Q: Which residue gives this target site its character?
A: An arginine, set among leucines on a helical face. It offers a positive charge and a flat surface in a patch that is otherwise largely greasy, with a histidine at one side and two acidic residues further along. The target is a type II toxin-antitoxin system toxin of the RelE/ParE family, from Pseudomonas, and the binder is a nanobody.

Target sequence: MRTIALTEKARSDLLSIHEYYVANAGPKVAAGIILHLLEKLDPLTIFSSMGRPALRPGVRELVFVRYPFLALYRINDQEIQVIRIRHQRNA
Starting binder sequence: QVQLVESGGGLVQAEGSLRLSCLVSGDITDFYGMGWYRQAPGKQREFVARIGSDGRTKYADSVRGRFTISKDNSKKTLYLQMGSLQPEDTAVYYCRLMDLYDYWGQGTQVTVSS

Modelled complex:
């Protein structure tokens, strides 16, 4: 069974999201949002291909529904490596 | 470093009750939530319950109304009160602390006999 592994960049992304929501909605709401994002990564340990292919070869993206973010990730034998958590861009 | 140690598992008859504990040790002051997961033989690990740092709880449908998650911040301990246990609740139960570094305990066995 694969595990979720966040890269340092993905952890830094989550900290930035946390700080943004602390400033805009308070620390309780911010913590709840981060918990939600972390929980929504869990299905990838079972359904690793549930995200869609990203532009970069070997990278997939999981789009979060409730908040405007996506996770970029790779799949290897031992883990789901989450590379980035980014704001969903609106063109 | 953070460590999670589960206890309270064991053998119990159907319709019985157990209380699982998870002691958190180490220097951690910021986390987003804690939870319980379980894995039965030959099955994938599944969500049971979690409590956010905001106090909000969430339960799997299969345990709603029978299990209660709680925490005692002063004792750094997470609890799972399990009531009306059935043989299908038999599994290894894992404690999880959800932070930017995800932490798991080693698990405690719960066996429910008919």

Q: How does the starting design meet that site, and how far can the answers here be trusted?
A: Numbering simply runs along each chain. The target's arginine is Arg11, and its neighbours Leu14 and Leu15 take the binder's Leu100, while the binder's Tyr101 lies against Arg11 itself. The binder's Tyr32 covers the target's His18, Ala31, Ile34, Leu35 and Leu38. Two binder arginines pair with the acids: Arg50 with Glu39, and Arg96 with Asp42. All of this is computed, not measured: the structures are predicted, and each outcome is judged from those predicted structures. Whether any of these designs really binds is unknown. Mutations are tried in turn, each on the best design so far, called the working design.

Q: We would like to know, if possible, whether the D99N variant should be considered a downgrade from the starting design.
A: No, it is a predicted upgrade, and a plain one, so D99N is carried forward. Residue 99 is in CDR3, where both the old aspartate and the new asparagine only graze the target's Leu38. Elsewhere, the binder's Tyr32 loses its contact with Leu38. The contacts therefore don't explain the gain. One tentative inference is that shedding a negative charge helps on a loop facing a site that holds Glu39 and Asp42.

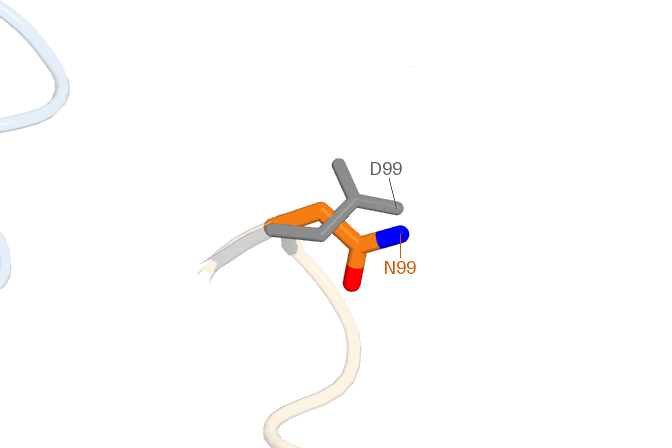
Close-up of D99N, with the old side chain in gray and the new one in orange; no target residue, which would be blue, is close enough to be drawn. Dashes in these pictures mark polar contacts in a single prediction; the text goes by what most predictions agree on, which may be fewer bonds.

Q: Should I expect Y32R + G33W to leave binding to the target intact, or change it?
A: Change it, for the much worse, by prediction; the working design stays as it was. Both positions are in CDR1. Tyr32 had been resting on the target's Ala31, Ile34 and Leu35, but Arg32 only brushes Leu35. Trp33 does gain contact with Leu35, Glu39 and Asp42, and the binder's Phe31 reaches His18 and Ile34. The whole pose shifts, however, and Arg50 loses its hold on Leu35. A likely reason is that a charged side chain is a poor stand-in for an aromatic ring over a greasy patch, though the two mutations can't be separated.

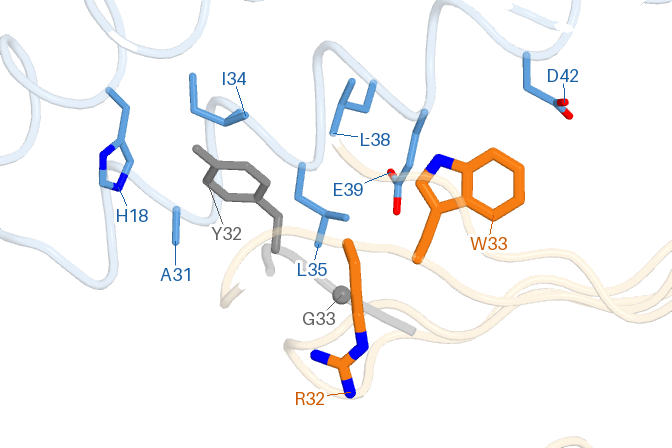
Close-up of Y32R + G33W, with the target's His18, Ala31, Ile34, Leu35, Leu38, Glu39 and Asp42.

Q: Can you tell me, please, whether binding to the target gets worse or better with the G33D + Y101F variant?
A: Worse, most likely, and by a wide margin in the predictions, so neither mutation is kept. Gly33 sits lightly beside the target's Leu35, and Tyr101, in CDR3, lies against Arg11. With both changed, the model no longer settles on a dependable arrangement, so there are no new contacts to read. Asp33 may suffer from bringing negative charge towards Glu39 and Asp42, while Phe101 gives up a polar hydroxyl beside Arg11. Which matters more is unresolved.

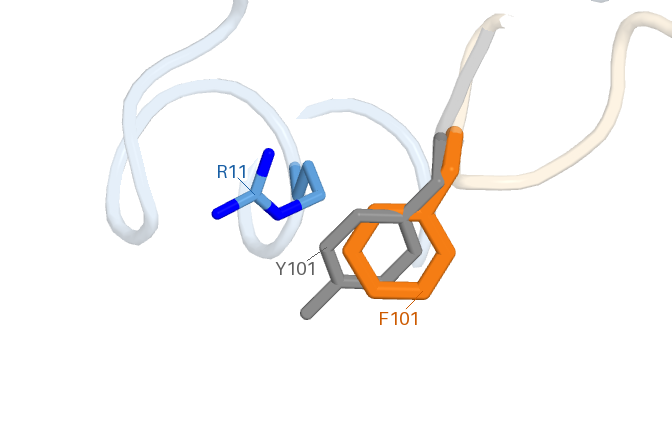
Close-up of Y101F, laid onto the earlier design's pose, with the target's Arg11.

Q: We would like to know, if possible, whether the R50H + M98H variant should be considered a downgrade from the working design.
A: Yes, a large downgrade, as modelled, and the working design is unchanged. Arg50, in CDR2, forms a salt bridge with the target's Glu39 and also lies along Leu35; Met98, in CDR3, touches Leu35 too. The double variant gives no reliable placement at the site. Histidine is a weaker partner for an acid than arginine because it is often uncharged, and it is more polar than methionine against leucine. Either loss could contribute.

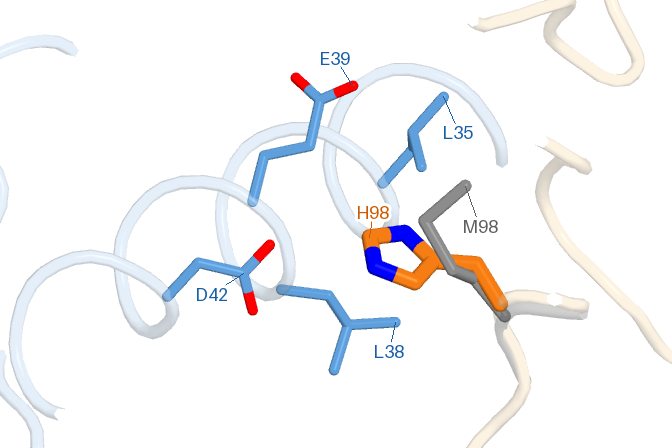
Close-up of M98H, with the target's Leu35, Leu38, Glu39 and Asp42.

Q: Should I expect Y32A + R50I to leave binding to the target intact, or change it?
A: Change it, for the worse, and heavily so in the predictions; the working design stands. Tyr32 covers the target's Ala31, Ile34 and Leu35, and Arg50 holds Glu39. Alanine has little surface to offer in the first place, and isoleucine has no charge to offer in the second. The predicted complex loses its definition, which fits the removal of two anchors at once, but the trial can't say which counts for more.

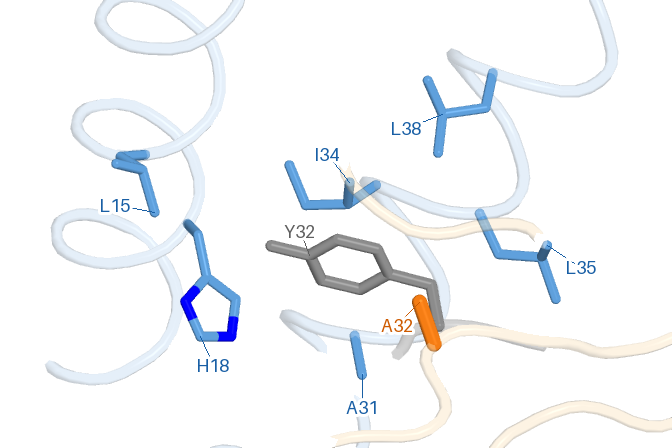
Close-up of Y32A, laid onto the earlier design's pose, with the target's Leu15, His18, Ala31, Ile34, Leu35 and Leu38.

Q: Can you tell me, please, whether binding to the target gets worse or better with the R50I + S53D variant?
A: Worse, most likely, and far worse as computed, so the working design remains. Here the pose can be read. Ile50 still lies against the target's Leu35 and Glu39, but the salt bridge from residue 50 is gone. The binder's Lys58 forms a replacement bridge with Glu39, and Met98 picks up Leu38. Ser53, also in CDR2, had only skimmed Ala31, and Asp53 has no lasting contact. The contacts alone don't account for so large a fall; the lost arginine charge beside Glu39 is a plausible part of it, with S53D a possible contributor.

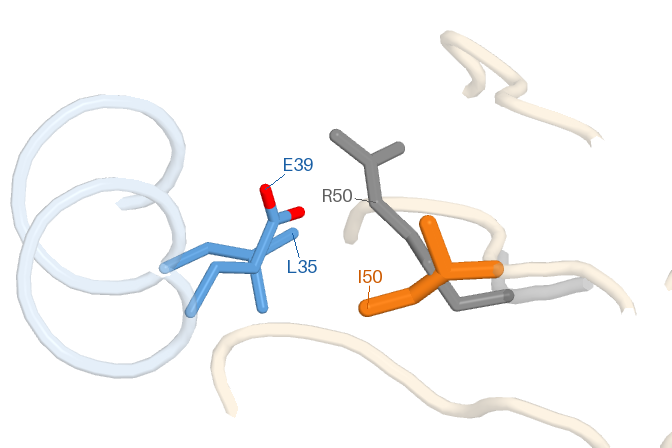
Close-up of R50I, with the target's Leu35 and Glu39.

Q: We would like to know, if possible, whether the Y32L + D54N variant should be considered a downgrade from the working design.
A: Yes, a predicted downgrade, and a large one; neither mutation is carried forward. Tyr32 sits over the target's Ala31, Ile34 and Leu35, while Asp54, in CDR2, rests against Lys28. The variant has no trustworthy pose. Leucine is greasy but lacks the tyrosine's broad ring, and asparagine lacks the charge that suits a lysine. Either change might be to blame.

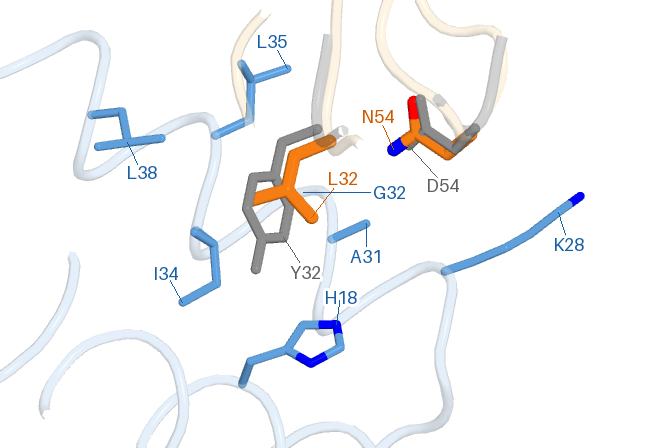
Close-up of Y32L + D54N, with the target's His18, Lys28, Ala31, Gly32, Ile34, Leu35 and Leu38.

Q: Should I expect D30N to leave binding to the target intact, or change it?
A: Leave it intact, according to the predictions: the two designs rank about level, and the working design is kept. Residue 30 is in CDR1 but has no lasting contact with the target, either as aspartate or as asparagine. With nothing from the target close by, swapping a charge for a neutral amide has little to act on.

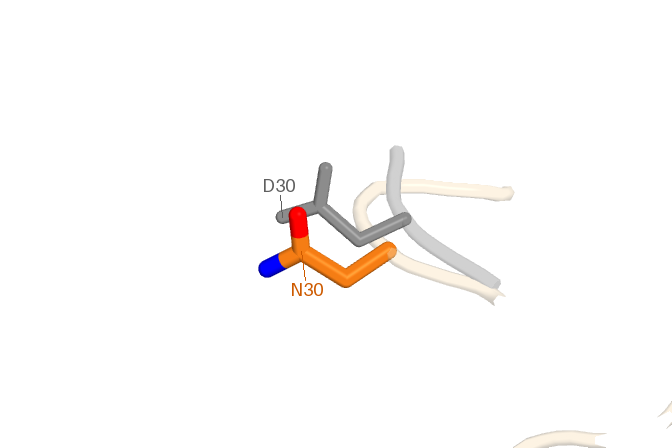
Close-up of D30N, where no target residue is close enough to be drawn.

Q: Can you tell me, please, whether binding to the target gets worse or better with the R96L + Y101A variant?
A: Worse, most likely, with a large predicted drop, and the working design is unchanged. Both residues are in CDR3. Arg96 forms a salt bridge with the target's Asp42, and Tyr101 covers Arg11. Leucine can't pair with an acid, and alanine is too small to cover much of an arginine. The model finds no firm pose for the variant, so the share owed to each mutation stays open.

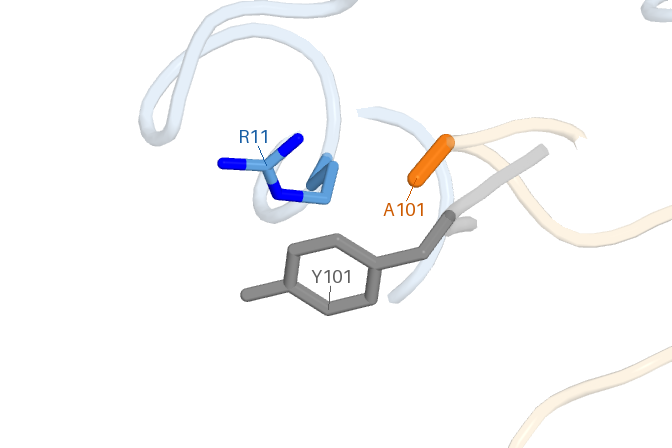
Close-up of Y101A, laid onto the earlier design's pose, with the target's Arg11.

Q: We would like to know, if possible, whether the R96Y + Y101D variant should be considered a downgrade from the working design.
A: Yes, a steep downgrade in the predictions, so both original residues stay. Tyr96 can't supply the positive charge that Arg96 sets against the target's Asp42. Asp101 might seem attractive next to Arg11 on charge alone, but it gives up the tyrosine's ring. The interface is again left undefined, and the two effects can't be told apart.

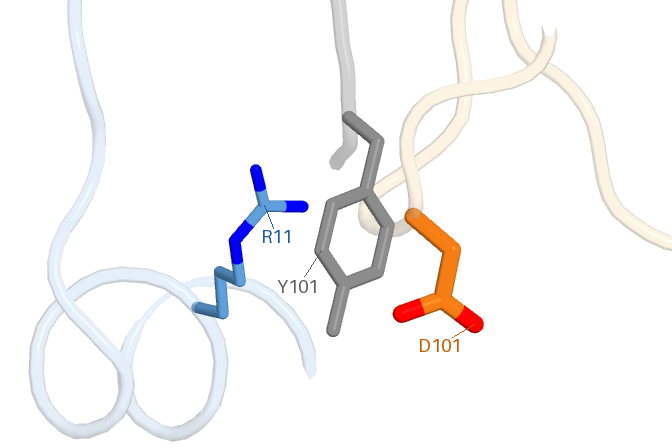
Close-up of Y101D, with the target's Arg11.

Q: Should I expect G33F + L100E to leave binding to the target intact, or change it?
A: Change it, for the worse, and by a large predicted margin; the working design holds. Leu100, in CDR3, nestles against the target's Arg11, Leu14 and Leu15, while Gly33 only grazes Leu35. No dependable pose emerges for the pair. A glutamate could in principle suit Arg11, but its charge is ill matched to two leucines, which is a likely reason for trouble. The part played by Phe33 is unclear.

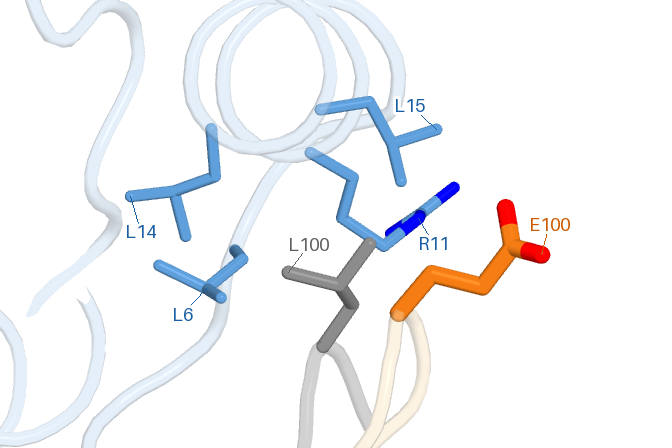
Close-up of L100E, with the target's Leu6, Arg11, Leu14 and Leu15.

Q: Can you tell me, please, whether binding to the target gets worse or better with the Y32N + G52D variant?
A: Worse, most likely; the predicted loss is plain, though not among the largest, and the working design stays. Asn32 merely brushes the target's Leu35, where Tyr32 had also covered Ala31 and Ile34. Asp52, in CDR2, places a negative charge near Glu39. The pose shifts, and the binder's Phe31 moves onto His18, Ala31 and Ile34, but Arg50 loses Leu35 and Arg45 loses Met1. A small polar side chain on a greasy patch and like charges near each other both fit the result.

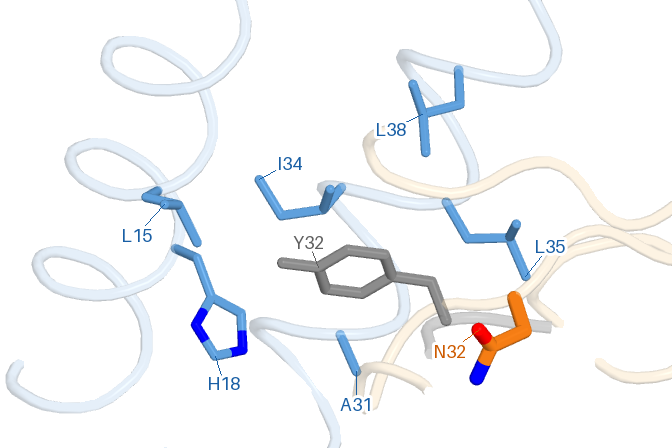
Close-up of Y32N, with the target's Leu15, His18, Ala31, Ile34, Leu35 and Leu38.

Q: We would like to know, if possible, whether the L100I + Y101A variant should be considered a downgrade from the working design.
A: Yes, a plain downgrade, as predicted, and neither mutation is adopted. Ile100 keeps all of Leu100's contacts, with the target's Arg11, Leu14 and Leu15. Ala101, by contrast, hardly reaches Arg11, which Tyr101 had covered. The contacts therefore point towards the lost tyrosine as the likelier cause, although L100I isn't tested alone.

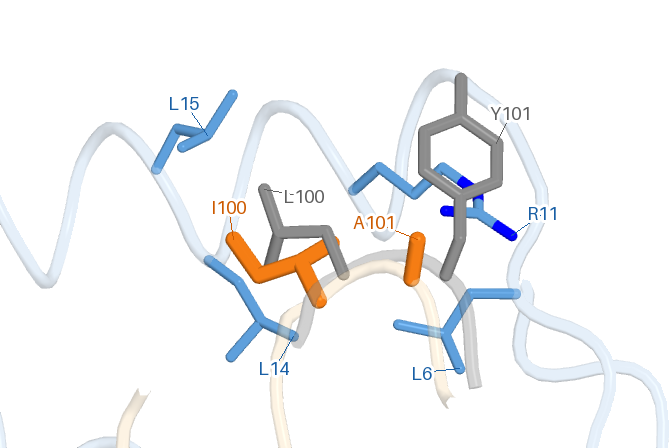
Close-up of L100I + Y101A, with the target's Leu6, Arg11, Leu14 and Leu15.

Q: Should I expect F31Y + G33I to leave binding to the target intact, or change it?
A: Change it, for the better, with a plain predicted gain; both mutations join D99N in the working design. Phe31 had no lasting contact, but Tyr31 now covers the target's His18, Ala31, Ile34 and Leu35. Tyr32 gives up Ala31, Ile34 and Leu35 as the pose shifts, so one CDR1 aromatic takes over from another. Ile33 adds contact with Leu38 and Glu39, where glycine had no side chain to give. The binder's Tyr37 also meets Met1. One blemish is that Asp54 now sits close to Glu39, a like charge. Added greasy contact is a reasonable explanation, but the credit is shared.

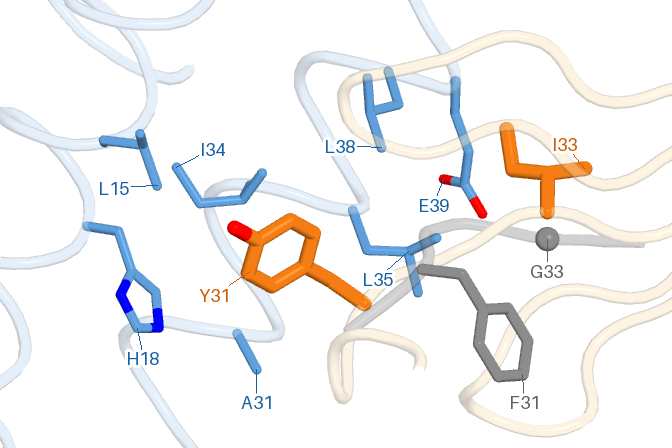
Close-up of F31Y + G33I, with the old binder laid onto the new pose and the target's Leu15, His18, Ala31, Ile34, Leu35, Leu38 and Glu39.

Q: Can you tell me, please, whether binding to the target gets worse or better with the L100F + Y101K variant?
A: Worse, most likely, and far worse in the predictions, so the working design keeps Leu100 and Tyr101. That tyrosine both covers the target's Arg11 and hydrogen-bonds to it. Lysine would bring a positive charge towards another positive charge, a probable handicap. Phe100 is greasy but bulkier than leucine, and its effect can't be isolated, since the variant has no well-defined pose.

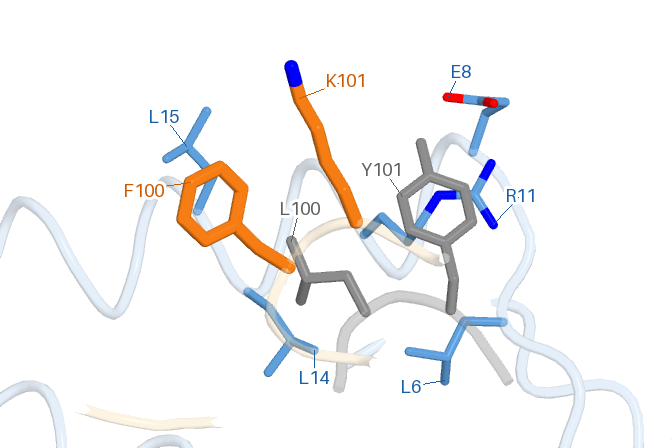
Close-up of L100F + Y101K, with the target's Leu6, Glu8, Arg11, Leu14 and Leu15.

Q: We would like to know, if possible, whether the M98F + D102E variant should be considered a downgrade from the working design.
A: No, a plain upgrade, by prediction, and both mutations are carried forward. Met98 had been touching the target's Ile4 and Leu38; Phe98 keeps both and adds Leu6. Asp102, also in CDR3, had only skimmed Thr3 and Ile4, whereas Glu102 rests on both and its side chain hydrogen-bonds to the backbone of Ile4. The binder's Trp104 loses Thr3. A larger greasy ring and a longer acidic side chain both fit the gain, but neither is tested alone.

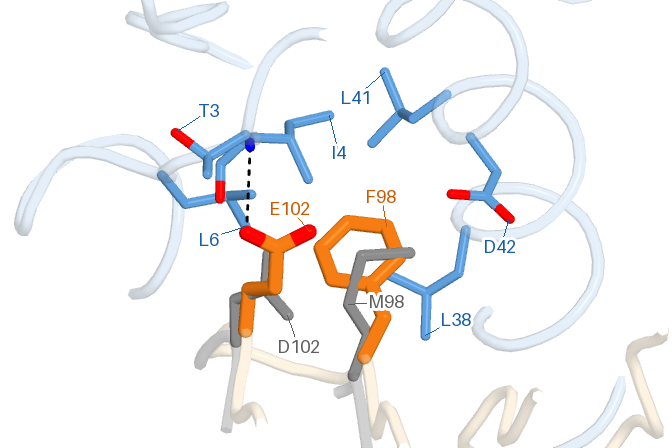
Close-up of M98F + D102E, with the target's Thr3, Ile4, Leu6, Leu38, Leu41 and Asp42.

Q: Which design is the overall best?
A: The one that now carries D99N, F31Y, G33I, M98F and D102E. It is predicted to be far better than the starting design, and its modelled interface is well defined.

Final binder sequence: QVQLVESGGGLVQAEGSLRLSCLVSGDITDYYIMGWYRQAPGKQREFVARIGSDGRTKYADSVRGRFTISKDNSKKTLYLQMGSLQPEDTAVYYCRLFNLYEYWGQGTQVTVSS

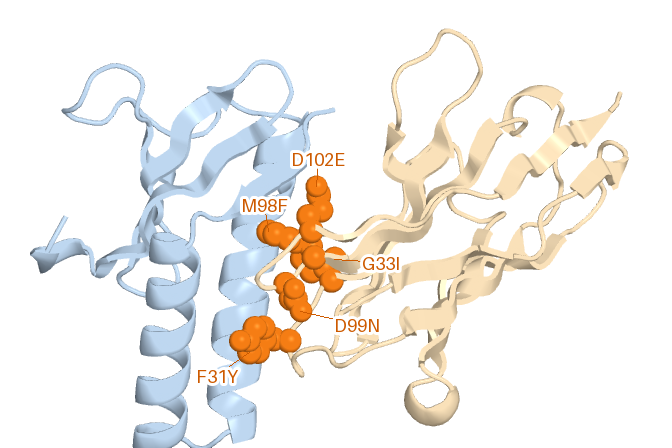
The whole final complex, with the target in pale blue, the binder in pale orange, and the side chains that differ from the start as orange spheres.

Q: So what does this target want from a binder?
A: The predictions favor an aromatic residue from CDR1 over the target's His18, Ala31, Ile34 and Leu35. Tyr32 fills that role at first and Tyr31 later; arginine, alanine, leucine and asparagine at 32 all come with losses, always alongside a second mutation. At 33, isoleucine appears in a gain, while aspartate, tryptophan and phenylalanine appear in large losses.

The acids want positive partners: Arg56 for Glu39 and Arg96 for Asp42 in the final model. Arg50 holds Glu39 at the start, and every variant that replaces it fares far worse, though never on its own. Extra negative charge near Glu39 is best avoided, and Asp54 remains an untested weak point there.

Around Arg11, the predictions favor tyrosine at 101, since phenylalanine, alanine, aspartate and lysine all accompany losses. Beside it, position 100 wants a greasy side chain of modest size: leucine serves, isoleucine keeps the same contacts, and glutamate looks unsuitable. At 98, a large greasy residue suits Ile4, Leu6 and Leu38, and a glutamate at 102 can reach Ile4's backbone. Most of these mutations come in pairs, so each lesson is a lead to test singly, not a settled rule.